A lone tyrosine on a strand marked the binding site of the target, a bacterial RNA ligase domain-containing protein. The site also included three helical leucines and two loop isoleucines, with polar and charged residues alongside. The binder was a 93-residue minibinder that met this surface mainly through its first two helices. All structures and outcomes described here were predicted computationally, and none was measured in the laboratory.

Target sequence: MTETHPPIVDFQKIKSPFKRVTNERGHYVVTPEIEEGYEWVFENGVRAVDKLHGTNICVNFRDGQVIAVDNRTTRILQYPIEIPNRPSGNKSRFLLGILHAAERGWLESFDNGRIFGELIGPEINTNLHEAHHSLFVPFSYLYDRCHWKSWVSNKYPKTYDSISDWFKTLTSLFTERVFKKQVLAEGLVFCHPDGRMAKLRRDMFDWYEGPRHGD

Starting binder and first parent sequence: INLLVLDAFIESLYQGEYNHFEEFAEYLIRRAKKEGDKELVKFLEKALKEFKKARATGDEKAIEKFRKKLSREAKKSKNPYIQHIYETAKKFQ

Co-folded model of the target and the binder:
Amino acid sequence: MTETHPPIVDFQKIKSPFKRVTNERGHYVVTPEIEEGYEWVFENGVRAVDKLHGTNICVNFRDGQVIAVDNRTTRILQYPIEIPNRPSGNKSRFLLGILHAAERGWLESFDNGRIFGELIGPEINTNLHEAHHSLFVPFSYLYDRCHWKSWVSNKYPKTYDSISDWFKTLTSLFTERVFKKQVLAEGLVFCHPDGRMAKLRRDMFDWYEGPRHGD
Amino acid sequence: INLLVLDAFIESLYQGEYNHFEEFAEYLIRRAKKEGDKELVKFLEKALKEFKKARATGDEKAIEKFRKKLSREAKKSKNPYIQHIYETAKKFQ
């Protein structure tokens, strides 16, 4: 009865649908072999969803109000604010991103629980999507509005070589839809209707020459 | 009006996050207008204008003077959101 804040819920770590190896240059890259247990990625009804380059957050609601914001395993903000805690010099970017999402109507009709998503913006990573301010993007928005219909309809050849070629020019659907700009996508999140997920990034390919993420 | 947002608005002022303070102020003004809270609109618009003037001097003494004035002005109001601003500012003093 005295618990005032929800527990932190972390994201499950997800793999690529293709097995990865360390190449001769020391990079951990995909190969044509399908990762065991990930054959489902290629089934009908799976969505290939735009993978944004930001930071994962969880927004916690109670009675229609934001009461806590988490970054995987860390409570970043909570109501009421804890005054003695001073390592938080940039916590504001998280809440501002959520407020901008609310103003866009992306958070309507949510009373209690958690919304997971990606925070992007000028103060987050490299700002790949060229956002002008912090913006929280719910995964539900991406799932609903920012997936490639050619994948879910099974009209796209789903071979390694075809996917590899596609990634060379793949641009972010979200960035075009919301910011009207053309930027190369970080990658895709494959989402099964039953909740299973897999990720594939552009920088996981052997041909990729730019800076690579650590996993 | 979300109380966590009011808290973060004041925290940004006391932590020197002045761009964020202005962004929160602008959001809160838009929200207060939408909710028809004319007293809160006037309070926040005045505060934002005075803050920008103090900030433009480049002098942290002007910012500290602003913090004190904001707290004094908030204390005078019976508006529940302005009172919350006052109570939150007290926590940082």
């Amino acid at each position: 009865m005295t618990e005032t804040h929800p527990p932190i819920v972390d994201f499950q770590k997800i793999k690529s649908p293709f097995k990865r190896v360390t190449n001769e240059r020391g990079h951990y890259v995909v190969t044509p072999e399908i990762e065991e247990g990930y054959e489902w990625v290629f089934e009908n009804g799976v969505r290939a969803v735009d993978k944004l380059h930001g930071t994962n957050i969880c927004v916690n609601f109670r009675d229609g109000q934001v009461i806590a914001v988490d970054n995987r395993t860390t409570r970043i903000l909570q109501y009421p604010i804890e005054i003695p805690n001073r390592p938080s010099g940039n916590k504001s970017r998280f809440l501002l991103g959520i407020l901008h999402a609310a103003e866009r109507g992306w958070l309507e009709s949510f009373d209690n629980g958690r919304i997971f998503g990606e925070l992007i913006g000028p103060e987050i990573n490299t700002n790949l999507h060229e956002a002008h301010h912090s913006l929280f993007v719910p995964f539900s928005y991406l799932y609903d509005r920012c997936h490639w219909k050619s994948w879910v309809s099974n009209k796209y050849p789903k071979t390694y070589d075809s996917i590899s070629d596609w990634f060379k020019t793949l641009t972010s659907l979200f960035t075009e839809r919301v910011f009207k700009k053309q930027v190369l996508a970080e990658g895709l999140v494959f989402c099964h209707p039953d909740g299973r997920m897999a990720k594939l990034r552009r920088d996981m390919f052997d041909w990729y020459e730019g800076p690579r993420h650590g996993d | 009006i979300n109380l966590l947002v009011l808290d973060a608005f004041i925290e940004s002022l006391y932590q020197g996050e002045y761009n964020h303070f202005e962004e929160f102020a602008e959001y809160l003004i838009r929200r207060a207008k939408k909710e028809g809270d004319k007293e809160l609109v006037k309070f926040l618009e005045k505060a934002l204008k005075e803050f920008k003037k103090a900030r433009a001097t480049g002098d942290e003494k002007a910012i500290e003077k602003f913090r004190k004035k904001l707290s004094r002005e908030a204390k005078k109001s019976k508006n529940p959101y302005i009172q919350h601003i006052y109570e939150t500012a007290k926590k940082f003093q």

## Design 1

L3V+E23R+F24I greatly reduced predicted binding. In the parent sequence, binder L3 lay against target Y79, E23 against target L96, and F24 across target S92, L95, L96 and L99. The variant could not be placed reliably. Losing the broad aromatic ring was a plausible cause, but the three effects were inseparable.

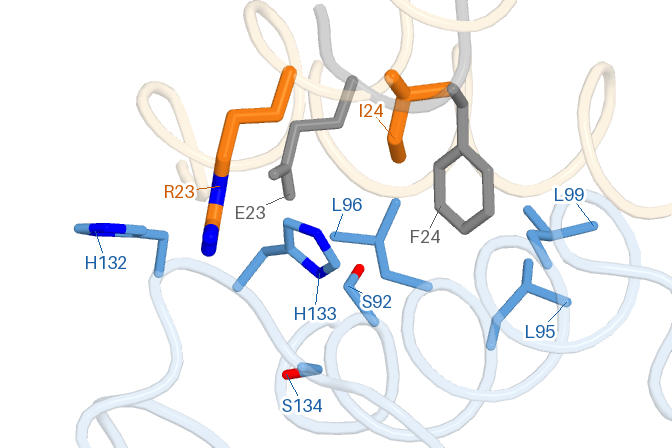
F24I and E23R near target S92, L95, L96 and L99, with old side chains gray, new ones orange and target residues blue. The close-ups each come from a single predicted structure, whose polar contacts are dashed; the discussion ignores those that don't recur across predictions.

## Design 2

L3Y+S12T improved predicted binding and became the parent sequence. Local contacts did not explain why: in binder helix 1, Y3 only grazed target Y79, and T12, like the serine, hardly reached target S92. Elsewhere, binder H20 and E23 gained hydrogen bonds to target S92 and H100, respectively, perhaps offsetting contacts lost by binder V5 and D7.

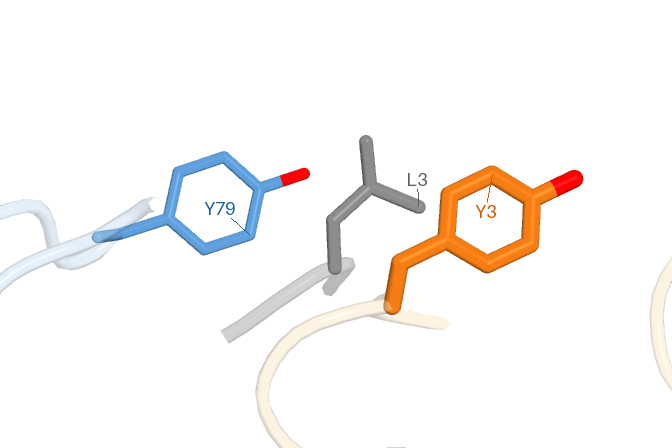
L3Y beside target Y79.

## Design 3

K91L reduced predicted binding. The lysine in binder helix 5 had rested on target I83, whereas leucine made no lasting contact. Although more hydrophobic, leucine may have lacked the reach of lysine's long aliphatic stem.

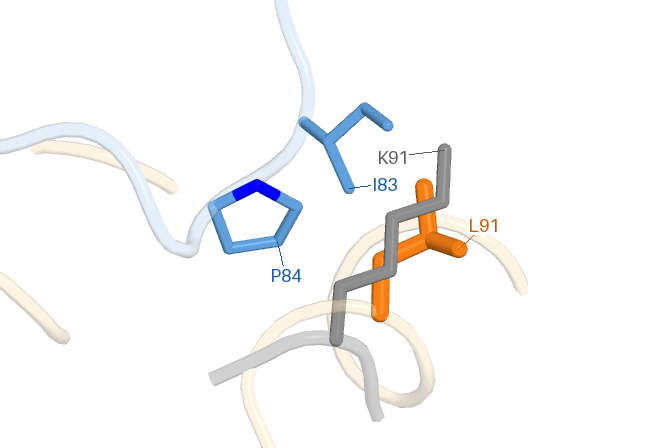
Binder K91L near target I83 and P84.

## Design 4

With E11M+E23Q+F24N, the modelled interface deteriorated sharply and the binder shifted. M11, at a previously unengaged helix 1 position, merely brushed target I81 and S92. In binder helix 2, Q23 lost hold of target L96 and H100, and N24 only skimmed the surface phenylalanine had covered. A small polar amide probably suited those leucines poorly.

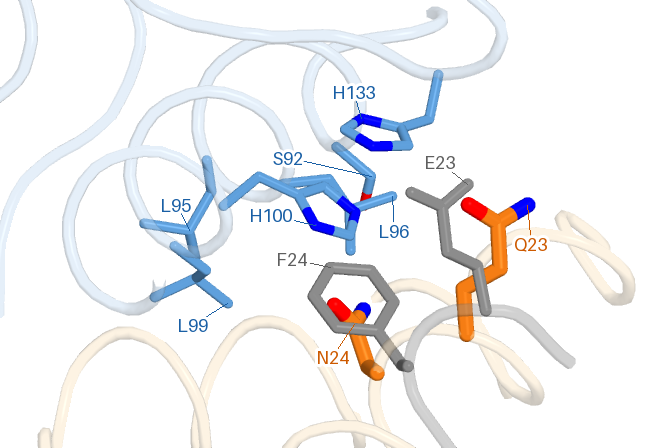
F24N and E23Q with target S92, L95, L96, L99 and H100.

## Design 5

D7Q+F24L lowered predicted binding. Binder Q7 kept the aspartate's contact with target I81, but L24 retained only target L96, giving up S92, L95 and L99. This suggested that hydrophobicity alone could not replace the ring's breadth, although D7Q may have contributed.

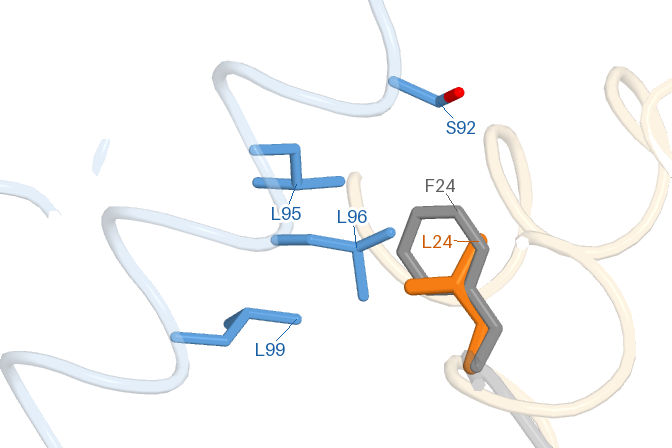
F24L facing target S92, L95, L96 and L99.

## Design 6

After E23Q+Y27V, the modelled interface deteriorated. In binder helix 2, Q23 stayed against target L96 without hydrogen bonding to target H100, while V27 still met target L99 and E103. Either the lost charge or the smaller side chain could have been responsible.

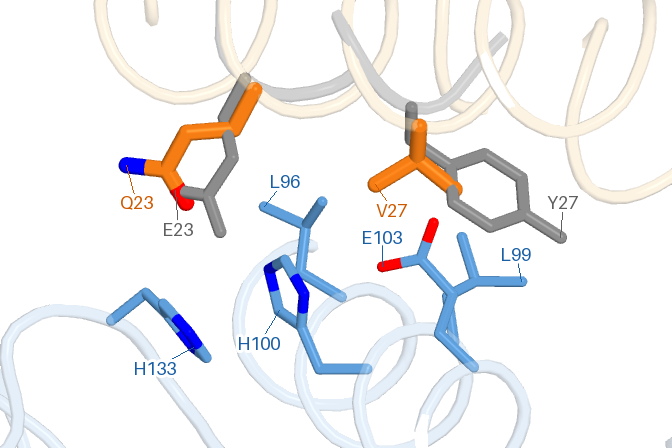
Y27V and E23Q with target L96, L99, H100 and E103.

## Design 7

R30K reduced predicted binding. Both side chains formed a salt bridge from binder helix 2 to target E103, though arginine's guanidinium group may have paired better with the carboxylate. Elsewhere, binder V5 and D7 regained contacts, while E23 lost its bond to target H100.

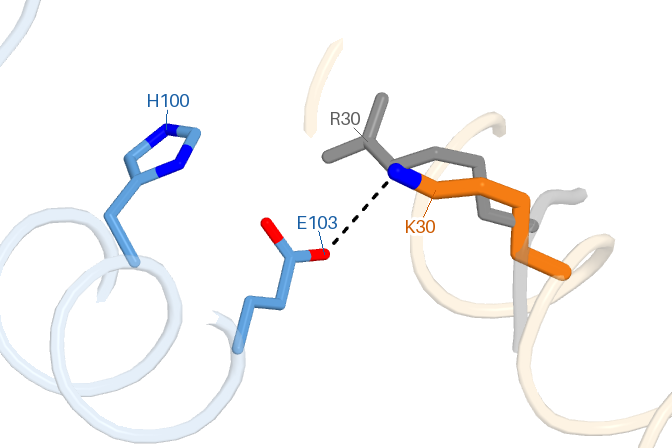
R30K near target H100 and E103.

## Design 8

V5T+D7S+Y27F weakened predicted binding. Binder T5 scarcely reached target L99, where valine had packed, and S7 lost the aspartate's contact with target I81. Because binder F27 preserved the tyrosine's contacts with target L99 and E103, the helix 1 mutations seemed the likelier cause.

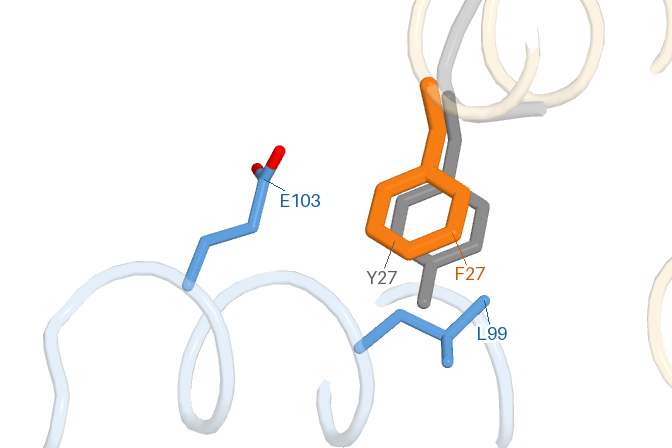
Y27F beside target L99 and E103.

## Design 9

With N2T+E23H, predicted binding fell steeply. In the binder's N-terminal loop, T2 lost the asparagine's faint contacts with target Q65 and V66. Binder H23 remained on target L96 but no longer bonded to target H100, possibly because imidazole substituted poorly for a carboxylate.

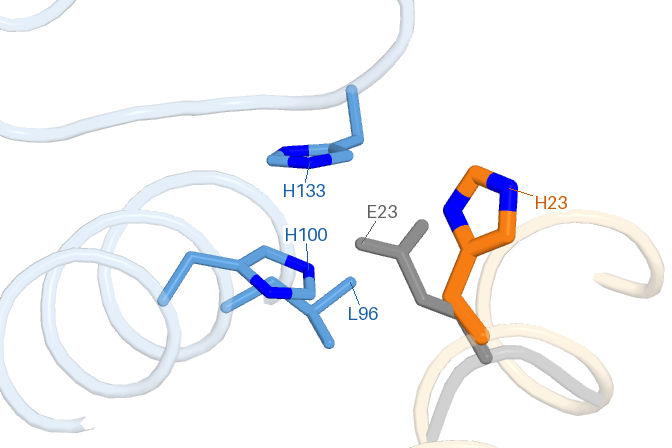
E23H with target L96, H100 and H133.

## Design 10

L4I+E11S+F24W greatly reduced predicted binding, leaving no dependable binding orientation. Binder L4 had nestled among target Y79, I81 and L95, whereas E11 had no stable partner. Altered branching at position 4 or an oversized ring at position 24 may have spoiled the fit.

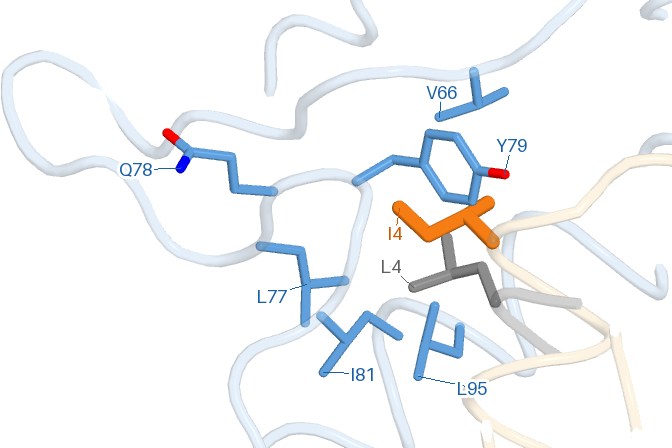
L4I among target V66, L77, Y79, I81 and L95.

## Design 11

E23V alone made the modelled interface deteriorate severely, despite added contacts in binder helix 1. Valine still touched target L96 but could not hydrogen bond to target H100. Glutamate's charge, reach and greater helix propensity may all have mattered.

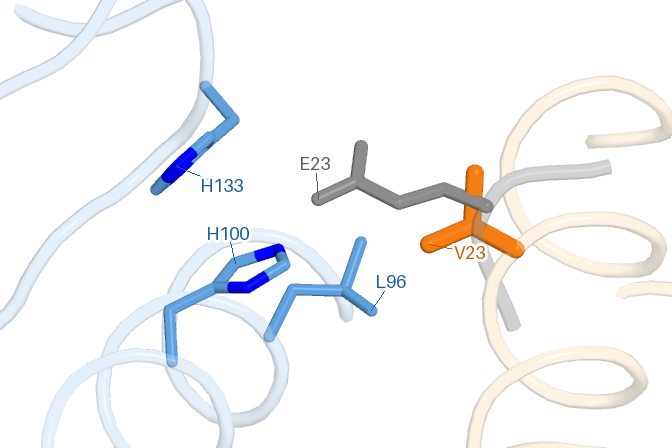
E23V near target L96, H100 and H133.

## Design 12

N2V+E11F reduced predicted binding. Binder F11 found a new partner in target I83, and binder I1 gained contacts with target Q65 and L99. However, V2 disengaged from target Q65 and V66, and binder E23 lost its bond to target H100. These mixed changes offered no clear explanation.

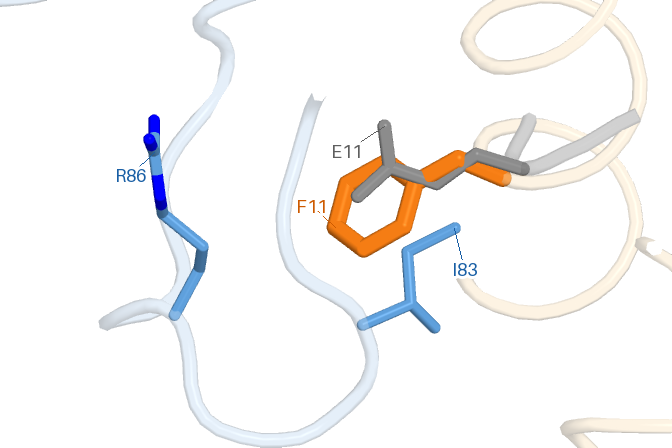
E11F with target I83 and R86.

## Design 13

A8M improved the modelled interface and was carried into the parent sequence. Alanine in binder helix 1 had hardly reached target L95, whereas methionine settled against target L77, K91, S92 and L95. Its long, flexible side chain probably filled unused space. Binder Y3, V5 and D7 also gained contacts. The bond from binder E23 to target H100 disappeared here too, so its loss was unlikely to explain the earlier declines fully.

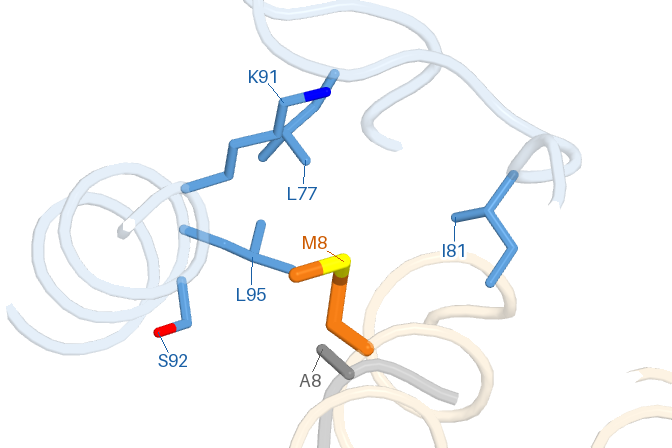
A8M among target L77, I81, K91, S92 and L95.

## Design 14

I1M+V5A+D7E improved predicted binding and gave the next parent sequence. Binder M1 kept the backbone hydrogen bond to target Q65, and A5 held target L99 while releasing L95. Binder E7 preserved the packing against target Y79 and I81 and the bond to the I81 backbone, and additionally reached target P80. Glutamate's extra methylene may have helped, but it was not tested alone.

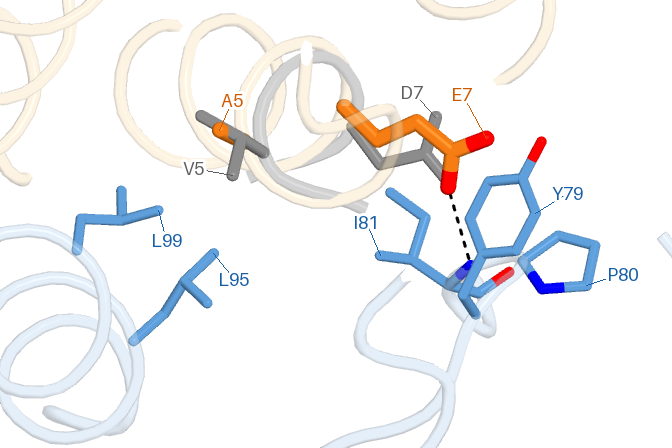
D7E and V5A with target Y79, P80, I81, L95 and L99.

## Design 15

N2L+E17D left predicted binding essentially unchanged and was not adopted. Binder position 2 moved from target L99 to Q65 and V66. In a binder loop, D17 kept the hydrogen bond to target S92 and added others to target S88 and the G89 backbone. Contacts lost by binder M8, E11 and H20 may have cancelled the gains.

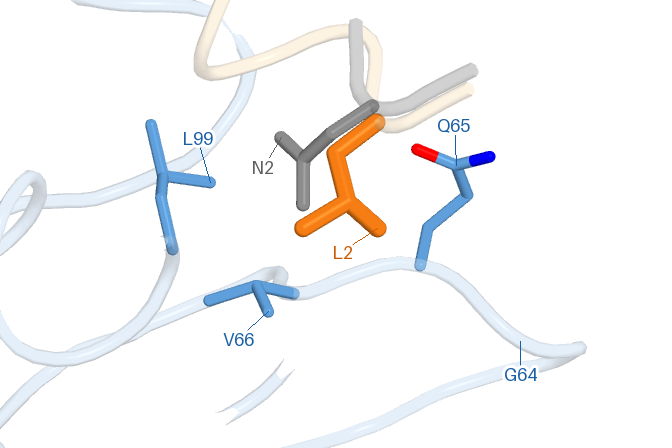
N2L near target Q65, V66 and L99.

## Design 16

With H20S+F24K+R30M, predicted binding was drastically reduced and no credible complex emerged. The mutations removed the histidine bonded to target E123, the ring covering the target leucines, and the charge paired with target E103. Burying lysine among leucines was probably costly, although its share was unresolved.

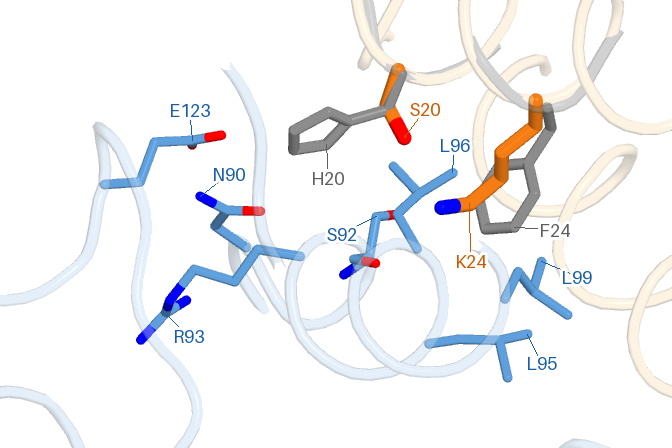
H20S and F24K, overlaid on the parent's pose, with target S92, L95, L96, L99 and E123.

## Design 17

H20D made little difference to predicted binding, and the parent sequence was retained. Histidine had touched target S92 and L96 and bonded to E123. Aspartate stayed against target S92 and instead hydrogen bonded to target N90 and S92, suggesting that this polar edge accepted either arrangement.

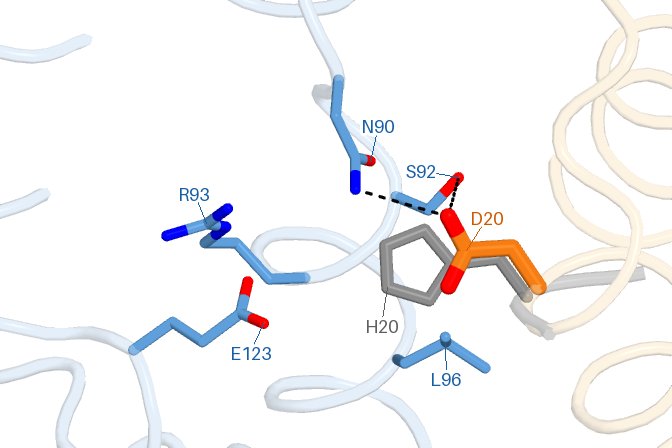
H20D with target N90, S92, L96 and E123.

## Final sequence and target preferences

Design 14 was the best overall. It carried I1M+L3Y+V5A+D7E+A8M+S12T, with a confidently modelled interface and greatly improved predicted binding relative to the start.

Final binder sequence: MNYLALEMFIETLYQGEYNHFEEFAEYLIRRAKKEGDKELVKFLEKALKEFKKARATGDEKAIEKFRKKLSREAKKSKNPYIQHIYETAKKFQ

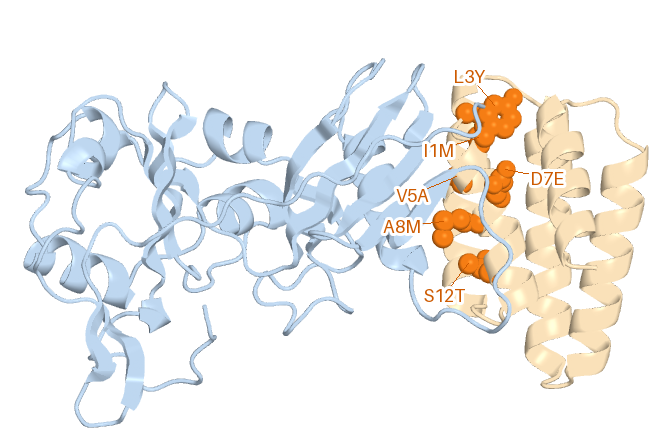
The final complex, with the target pale blue, the binder pale orange and side chains that differ from the start as orange spheres.

The predictions favored a hydrophobic core of binder L4, M8 and F24 over target L77, Y79, L95, L96 and L99. A long, flexible nonpolar side chain at position 8 had the clearest support, as A8M was the only mutation shown to help alone. Every design replacing F24 fared worse, although each also carried other mutations.

Around this core, the predictions favored binder glutamate at 23 beside target L96, arginine at 30 opposite target E103, and lysine at 91 against target I83. Glutamate at binder position 7, along target Y79 to I81, and an aromatic ring at 27, over target L99, had support only from combined mutations. Binder position 20 accepted histidine or aspartate. The changes to avoid, on these predictions, were shrinking, enlarging or adding polarity to the ring at 24, substituting lysine at 30, and exchanging the long charged side chains at 23 and 91 for shorter hydrophobic ones.